The target was the DUF7352 domain-containing protein from the Parcubacteria group.

Target sequence: MLIINKHDVPTGCSEFVLSLPRGSKIFSFQEKEGKKKIWALSEVNNKPELRTFLLISTGSQFFKNQKDPKHIGTLIYGRVAEHLFEITKK

Starting antibody Fv (VH and VL, each numbered sequentially): VH: QVQLVQSGAEVKKPGSSVKVSCKASGYTSTNYLISWVRQAPGQGLEYLGIIDVQYGSKNYNEKFKGRVTITADKSTSTAYMELSSLRSEDTAVYYCARFDVDNLLSKKEKYVWGQGTMVTVSS VL: DVVMTQSPLSLPVTLGQPASISCRSSQSLEGYNGHIFLYWFQQRPGQSPRRLIYKVSNRASGVPDRFSGSGSGTDFTLKISRVEAEDVGVYYCMQLSDSDWTFGQGTKLEIK

This is the structural model for those sequences.
């Protein structure tokens, strides 16, 4: 059964892990009720998998040891922006 | 203090089922996995399956698929493992273990085992 | 499926001497951003397992500094610099990859 789930982005971490049903498609990164969240379309009967993310401000160094990080979304706070990426397995 | 407390020992007859509970206390994380592992007398650890308690997604060791059912009740912080069609070779200590996902990349990472539940299958 | 192979399976050691346990995976455990989810557990007689080492080389809280872990790729090692009587038990490596958890066979450490 496909459903849309929301997941809290942990506070105070630029690199974090979430457990998602395998094959979940992340399609939104927004702030709701003062908290950063992602939304994913998930098959709830699929096994869990661990997925790794980076949350990086504009102007910060991006570590080049990552193969093809996937941009998920950007939040803009006036002159500051935060960019969420997913780190794929090598 | 963080703890996993399992239900008490059980004696079962072949062909019946057993359901072991695993209650978590002292935790504040909501992004965690509960795994189930067994150990037959004098043997090593054998993985049974895992559940993401927040979302209910599950994975089972293929050896036990069809006989093992893992569930969770988020409101009581309790996970359950049910093994059906019991045989004498299912006699083992059954452990639950907890893995806090949101701490996996930090020094705060915790992986905690329950005390174990002895299940004896005999005629 | 990832297969974890430990050697030796039985390890008699004289008190005060070093001990070394090998764990080999059937495929590379390299994963997310260089993180390797390879763990070592200790099971003392009559007790549930407890975590010794997480992510290859990090000692868990309360684990003495005589325990150390190392390795990369497919080859991992747990070392005890000076074995003490309380170290008797069975040691397991474990990996977490793609929601599949697998354990090594265990290494039984005994005092000669």
């Amino acid at each position: 059964m496909l459903i849309i789930n929301k997941h809290d982005v942990p506070t105070g971490c630029s690199e974090f892990v979430l457990s998602l049903p395998r094959g979940s498609k992340i399609f939104s990164f927004q702030e709701k009720e003062g908290k950063k969240k992602i939304w994913a379309l998930s098959e709830v009967n699929n096994k869990p998998e661990l997925r790794t993310f980076l949350l990086i401000s504009t102007g910060s160094q991006f570590f080049k040891n990552q193969k093809d990080p996937k941009h998920i979304g950007t939040l803009i706070y006036g002159r500051v922006a935060e960019h969420l990426f997913e780190i794929t397995k090598k | 203090q963080v703890q996993l407390v399992q239900s008490g020992a059980e004696v079962k007859k072949p062909g019946s089922s057993v359901k072991v509970s695993c209650k978590a206390s002292g935790y504040t994380s909501t992004n965690y996995l509960i795994s189930w592992v067994r150990q037959a007398p004098g043997q090593g650890l054998e993985y049974l399956g895992i559940i993401d308690v927040q979302y209910g997604s599950k994975n089972y060791n293929e050896k036990f698929k069809g006989r093992v059912t893992i569930t969770a009740d988020k409101s009581t912080s309790t996970a359950y493992m049910e093994l059906s069609s019991l045989r004498s070779e299912d006699t083992a200590v059954y452990y639950c273990a907890r893995f806090d996902v949101d701490n996996l990349l930090s020094k705060k990472e915790k992986y905690v085992w329950g005390q174990g539940t002895m299940v004896t299958v005999s005629s | 499926d990832v297969v974890m192979t430990q050697s030796p399976l039985s390890l008699p050691v004289t008190l005060g001497q070093p001990a070394s346990i090998s764990c080999r995976s059937s495929q590379s455990l390299e994963g997310y951003n260089g993180h390797i989810f390879l763990y070592w557990f200790q099971q003392r007689p009559g007790q549930s397992p407890r975590r010794l080492i997480y992510k290859v080389s990090n000692r868990a809280s309360g684990v003495p500094d005589r325990f150390s872990g190392s390795g990369s790729g497919t080859d991992f090692t747990l070392k005890i610099s000076r074995v003490e009587a309380e170290d008797v038990g069975v040691y397991y490596c474990m990996q977490l990859s793609d929601s599949d958890w697998t354990f090594g066979q265990g290494t039984k450490l005994e005092i000669k």

All structures and outcomes described here were computed, and none was measured experimentally.

## Mutant 1: VL Y32E

VL Y32, in CDR-L1, lay against target T52 and K89. With Y32E, predicted recognition of the target improved over the starting design, and this mutant became the parent. The glutamate contacted target K89 and K90 and hydrogen-bonded to the K90 backbone. A flexible polar side chain may have suited these lysines better than a ring.

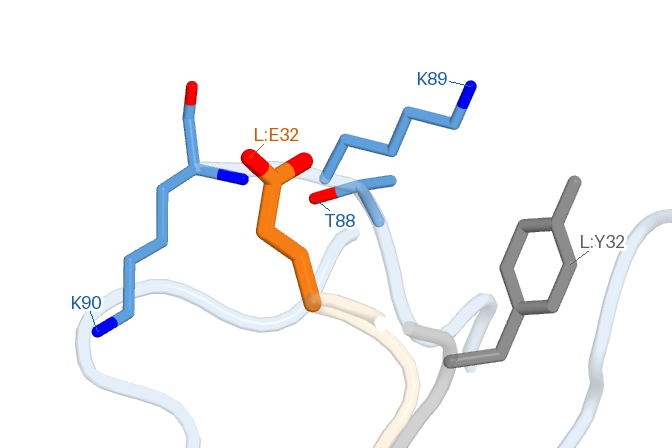
VL Y32E near target T88, K89 and K90, with the old side chain overlaid in gray, the new one in orange and target residues in blue. Here and below, any dashes link polar atoms that lie close in one sampled model; some don't hold up in repeat predictions, and the text doesn't count them.

## Mutant 2: VH T30S + VL G31H

Neither VH T30 nor VL G31 had a consistent target contact. Predicted affinity was higher than the parent's, and both mutations were carried forward. VH S30 stayed free and VL H31 only grazed target L50 and T52, so the contacts did not explain the gain.

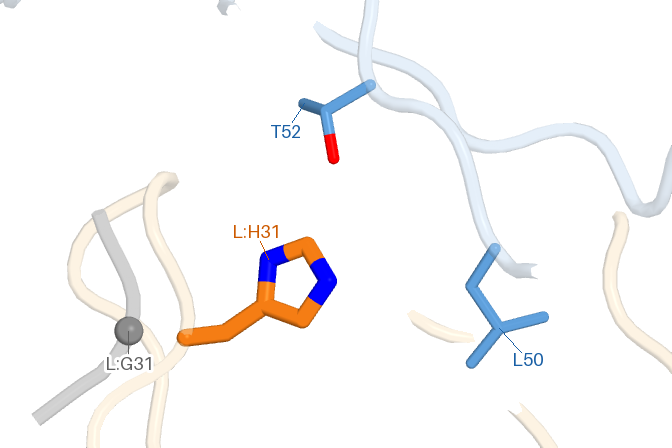
VL G31H near target L50 and T52.

## Mutant 3: VH S57N + VH V101K

VH S57 rested on target P21, while VH V101, in CDR-H3, sat among target V17, L18, S19 and L50. The pair left the antibody a far weaker predicted binder, with no reliable placement on the target. Burying a lysine against these largely nonpolar strand residues probably contributed.

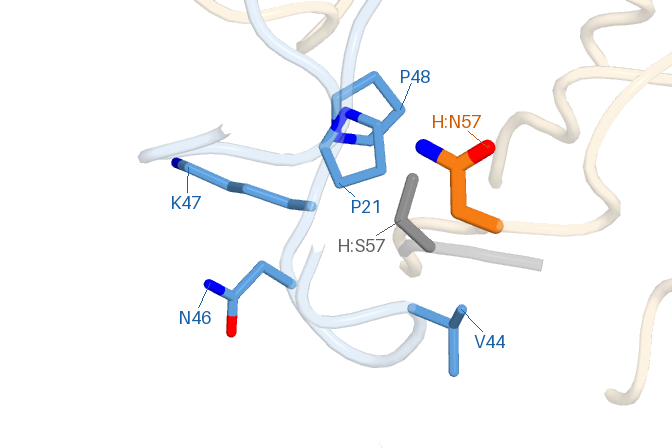
VH S57N near target P21, N46 and P48.

## Mutant 4: VH N59L + VH V101A + VL D98W

VH N59 contacted target K47, VH V101 covered the patch around target L18, and VL D98 formed a salt bridge with target K89. Modelled recognition was much poorer than in the parent. No dependable pose emerged. Losing the salt bridge may have mattered, but the three effects could not be separated.

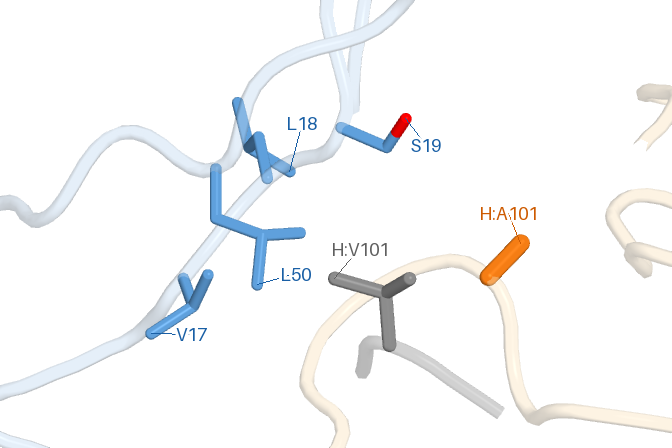
VH V101A, overlaid on the parent's pose, near target V17, L18, S19 and L50.

## Mutant 5: VH Y55H

VH Y55, in CDR-H2, touched target I3, N5, H7, L20, P21 and S42 and hydrogen-bonded to H7. Computed affinity was similar, and the parent was retained. The histidine kept contact with target N5, H7, L20 and P21, while VH Q54 gained a hydrogen bond to target H7, perhaps compensating for the smaller ring.

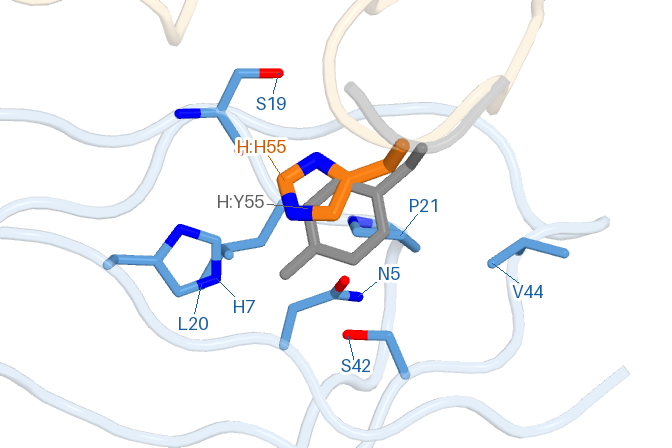
VH Y55H near target N5, H7, L20 and P21.

## Mutant 6: VH S57M + VH L104R

VH S57 met target P21, and VH L104 met target V17. These mutations made the antibody a much weaker binder in the prediction, which gave no trustworthy pose. Extra bulk at VH 57 and a charge beside the target's valine were both plausible causes.

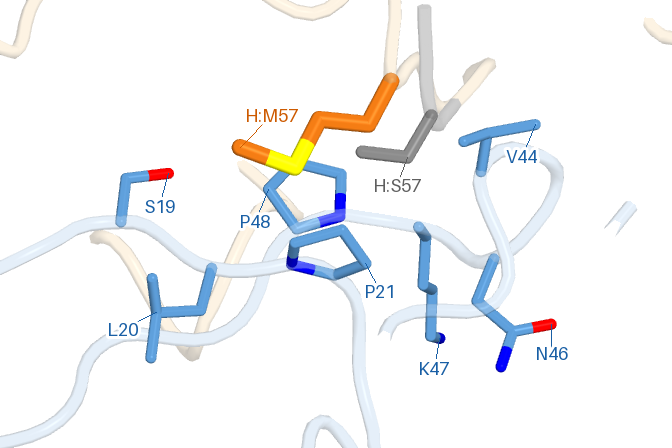
VH S57M near target P21, V44 and P48.

## Mutant 7: VH L33V + VH L104I + VL S99Y

VH L33 grazed target S19 and P48, VH L104 contacted target V17, and VL S99 lay on target P48. Predicted recognition about equalled that of the parent, which was kept. VL Y99 spread over target P48, E49 and L50 and hydrogen-bonded to S19, while the two VH replacements changed little. Lost contacts with target P21 and K47 may have offset the additions.

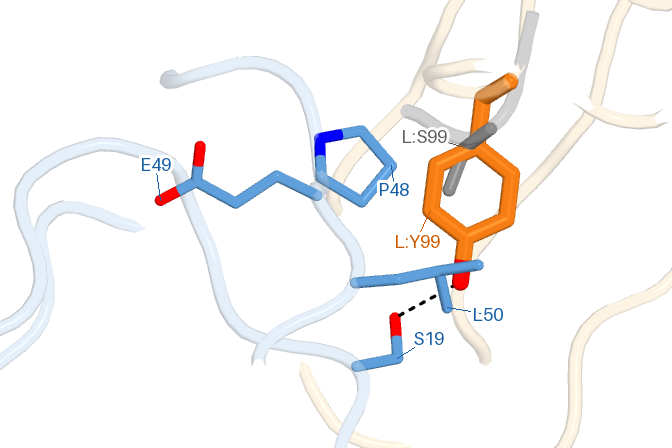
VL S99Y near target S19, P48, E49 and L50.

## Mutant 8: VH L104T + VL H35Y

VH L104 leaned on target V17, and VL H35 hydrogen-bonded to target E15. Expected affinity was lower than the parent's. The threonine still reached V17, but the tyrosine lay against target E15 and T52 without that bond, and VL N33 lost its own bond to T52. Either the missing bonds or poorer nonpolar cover of V17 could have been responsible.

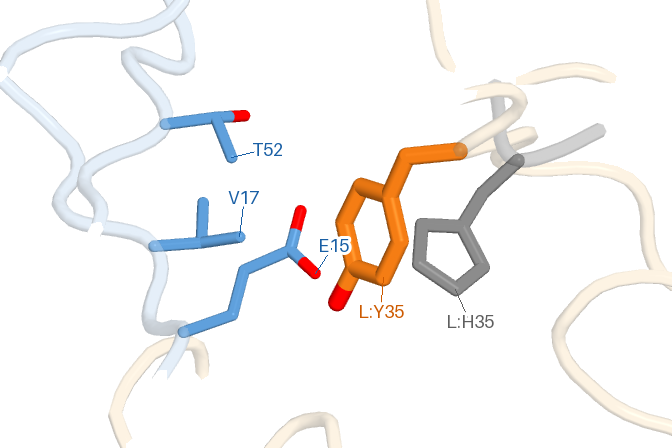
VL H35Y near target E15, V17 and T52.

## Mutant 9: VH S57R + VH L104Y + VH L105A

VH S57 touched target P21, and the two CDR-H3 leucines together covered target E15, F16 and V17. The combination left a far weaker predicted binder that could not be placed with confidence. Alanine may have uncovered the strand, or the larger residues may have crowded the interface.

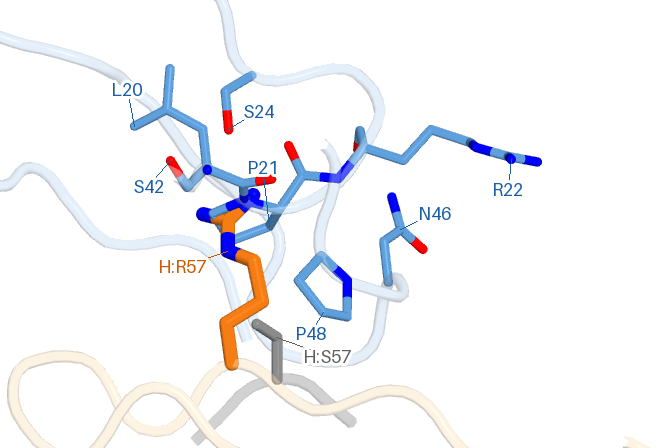
VH S57R, overlaid on the parent's pose, near target P21, R22 and N46.

## Mutant 10: VH D52T + VH Y55W + VH L105I

VH D52 hydrogen-bonded to target S19, VH Y55 bonded to target H7, and VH L105 lay along target E15 to V17. Computed recognition fell far below the parent's. The tryptophan and isoleucine kept most of the earlier packing, but the threonine touched target P48 instead of S19. Both hydrogen bonds vanished, along with the contacts of VH V101 and VL L96 with target L50, and these losses probably shared the blame.

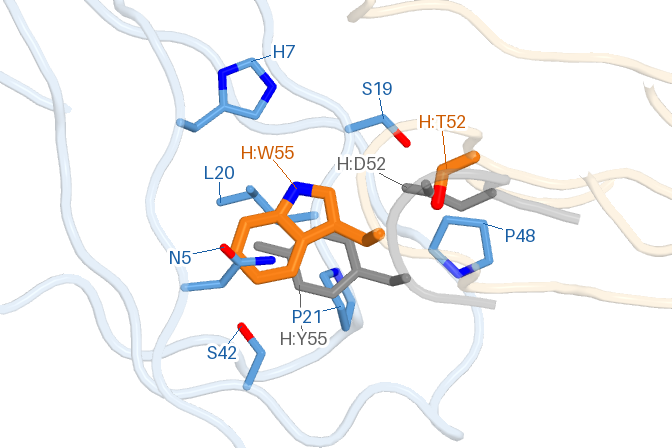
VH Y55W + VH D52T near target H7, S19, P21 and P48.

## Mutant 11: VH N31Q + VH Y55L + VH N59G

VH N31 hydrogen-bonded to the target S19 backbone, VH Y55 covered the surface around target H7, and VH N59 met target K47. Predicted affinity was similar, so the parent stayed. The glutamine preserved the backbone bond, the leucine touched only H7, and the glycine made little contact. New interactions, including VH L104 with target L50, may have made up the difference.

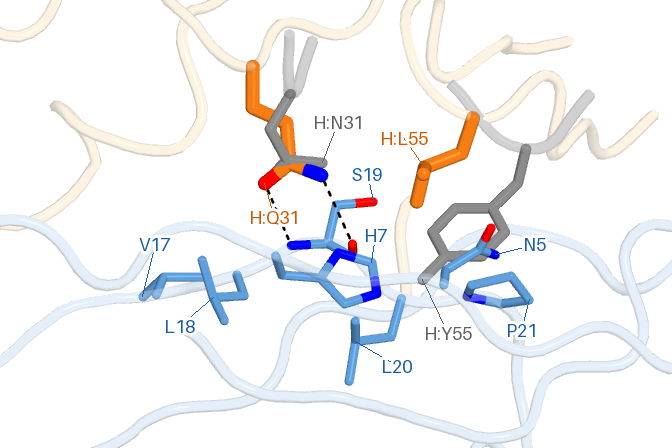
VH Y55L + VH N31Q near target N5, H7, L18 and S19.

## Mutant 12: VH N59Y + VL L96T

VH N59 lay against target K47, and VL L96 against target L50. The pair left the antibody a much weaker binder in the model. The tyrosine kept the K47 contact, whereas the threonine scarcely reached L50. Losing that leucine pairing was a likely cost, though VH N31 and Y55 also shed contacts.

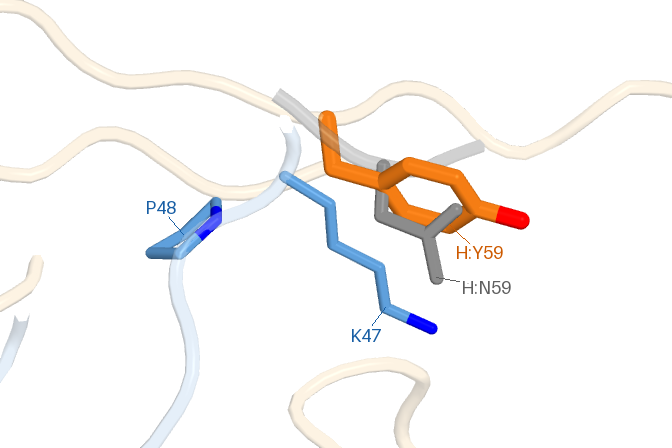
VH N59Y near target K47 and P48.

## Mutant 13: VH L33I + VH Y55R

VH L33 skimmed target S19 and P48, while VH Y55 packed broadly around target N5, H7 and P21. Predicted recognition was far poorer than in the parent. The isoleucine remained marginal. The arginine hydrogen-bonded to target H7 and the S19 backbone but packed against H7 alone, and its charge may have been ill suited to this partly nonpolar surface.

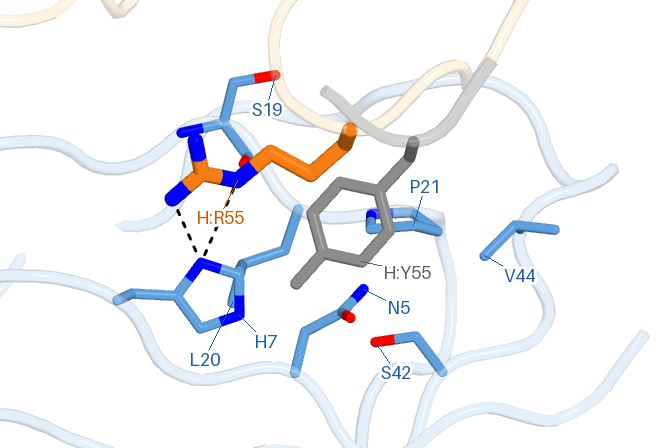
VH Y55R near target N5, H7, S19 and P21.

## Mutant 14: VH S57N

VH S57, which rested on target P21, was now mutated alone. Modelled affinity was lower than the parent's. The asparagine exchanged P21 for target P48 and a hydrogen bond to the N46 backbone, possibly a poorer fit for a larger side chain. The drop was smaller than in mutant 3, suggesting that VH V101K had done additional harm there.

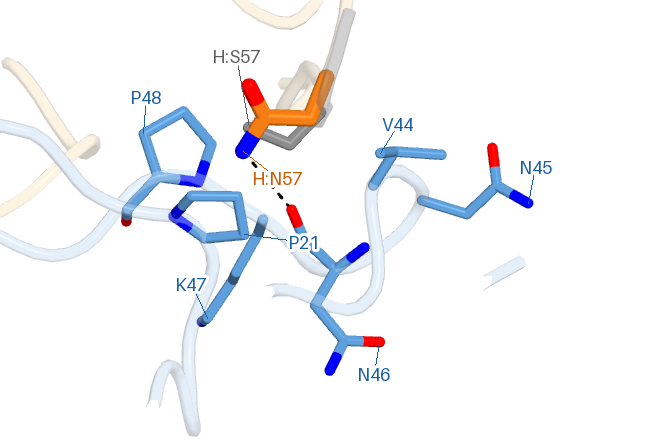
VH S57N near target P21, N46, K47 and P48.

## Mutant 15: VH D102W + VH Y111M + VL E32R

VH D102 only brushed target V17, VH Y111 had no lasting contact, and VL E32 lay against target I87, T88 and K89. Together the mutations gave a stronger predicted binder, which became the parent. VH W102 reached target D8 and P10, VH M111 stayed off the interface, and VL R32 merely skimmed target I87 to K90. A ring against proline was a plausible source of the gain, but no mutation was tested alone.

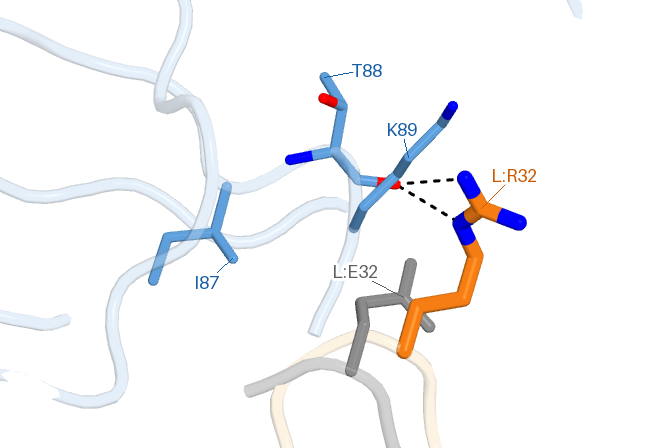
VL E32R near target I87, T88 and K89.

## Mutant 16: VH W102M

VH W102 contacted target D8 and P10 in the new parent. With methionine, predicted recognition was about equal, and tryptophan was retained. VH M102 lay against target P10 and L18, suggesting that a sizeable nonpolar side chain sufficed without a ring.

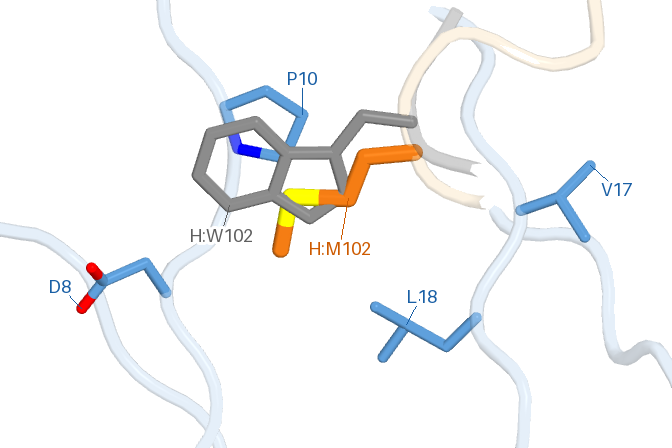
VH W102M near target D8, P10, V17 and L18.

## Mutant 17: VH Y55L + VH L104V + VL N33P

VH Y55 contacted target N5 and H7 and bonded to the K6 backbone, VH L104 touched target V17, and VL N33 hydrogen-bonded to target T52. Expected affinity was similar, leaving the parent in place. The leucine met target N5, H7 and P21, the valine kept V17, and the proline touched target N65. Retained packing and a restored bond from VH N31 to target S19 may have balanced the lost hydrogen bonds.

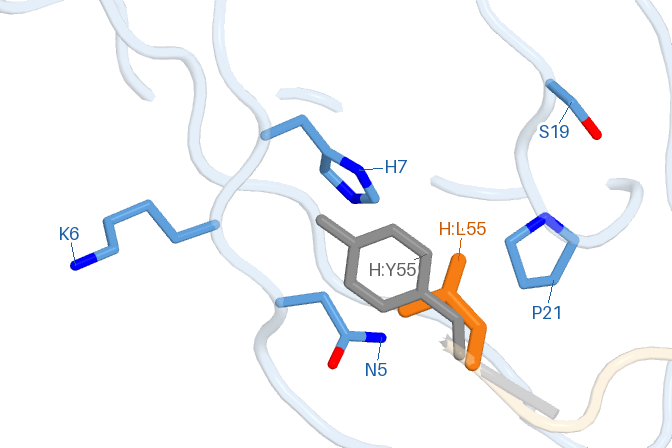
VH Y55L near target N5, K6, H7 and P21.

## Mutant 18: VH S30K + VH V101A

VH S30 grazed target D8, and VH V101 covered target V17, L18 and S19. The pair left an about equally good predicted binder and was not adopted. The lysine made no stable contact, while the alanine still met L18 and S19. A small nonpolar residue was apparently enough, at least in this parent.

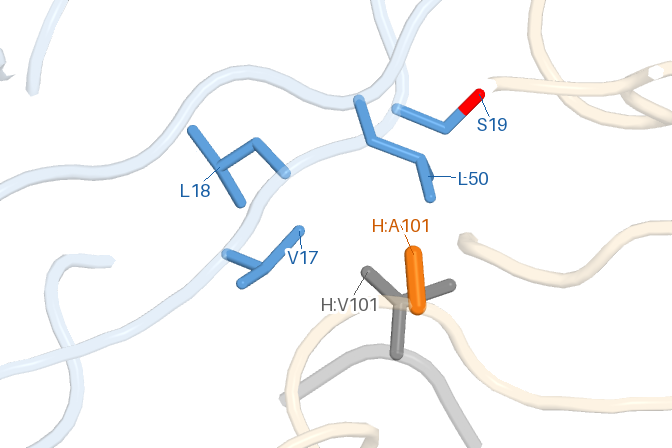
VH V101A near target V17, L18, S19 and L50.

## The resulting design

Mutant 15 was best overall, carrying VH T30S + D102W + Y111M and VL G31H + Y32R relative to the start. It was predicted to bind far better than the starting design, with moderate confidence in the modelled interface.

Final sequence: VH: QVQLVQSGAEVKKPGSSVKVSCKASGYTSSNYLISWVRQAPGQGLEYLGIIDVQYGSKNYNEKFKGRVTITADKSTSTAYMELSSLRSEDTAVYYCARFDVWNLLSKKEKMVWGQGTMVTVSS VL: DVVMTQSPLSLPVTLGQPASISCRSSQSLEHRNGHIFLYWFQQRPGQSPRRLIYKVSNRASGVPDRFSGSGSGTDFTLKISRVEAEDVGVYYCMQLSDSDWTFGQGTKLEIK

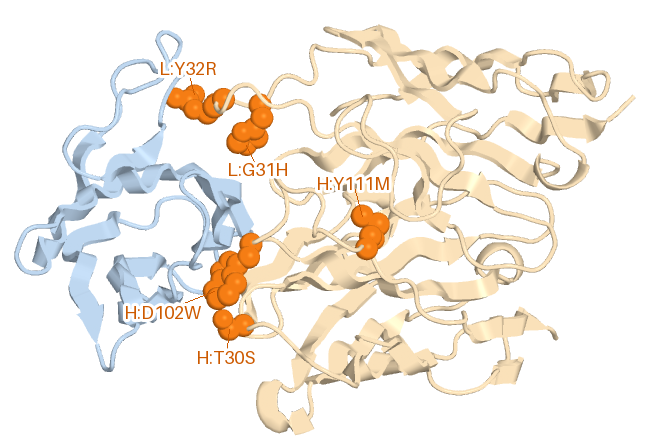
The final complex, with the target in pale blue, the binder in pale orange and side chains that differ from the start as orange spheres.

The predictions favored a nonpolar CDR-H3 over the target strand from E15 to S19: valine or alanine at VH 101, leucine, isoleucine or valine at VH 104, and leucine at VH 105. Tryptophan or methionine at VH 102 extended this cover to target P10. In CDR-H2, they favored serine at VH 57 and tyrosine, histidine or leucine at VH 55, beside target H7. The best design also kept VL L96 on target L50 and VL H35 bonded to target E15.

The clearest mutation to avoid was VH S57N, and every mutant that enlarged that serine fared worse. Other warnings came only from combinations: positive charge at VH 55, 101 or 104, shortening VH L105 or VL L96, and replacing VH D52, VL H35 or VL D98.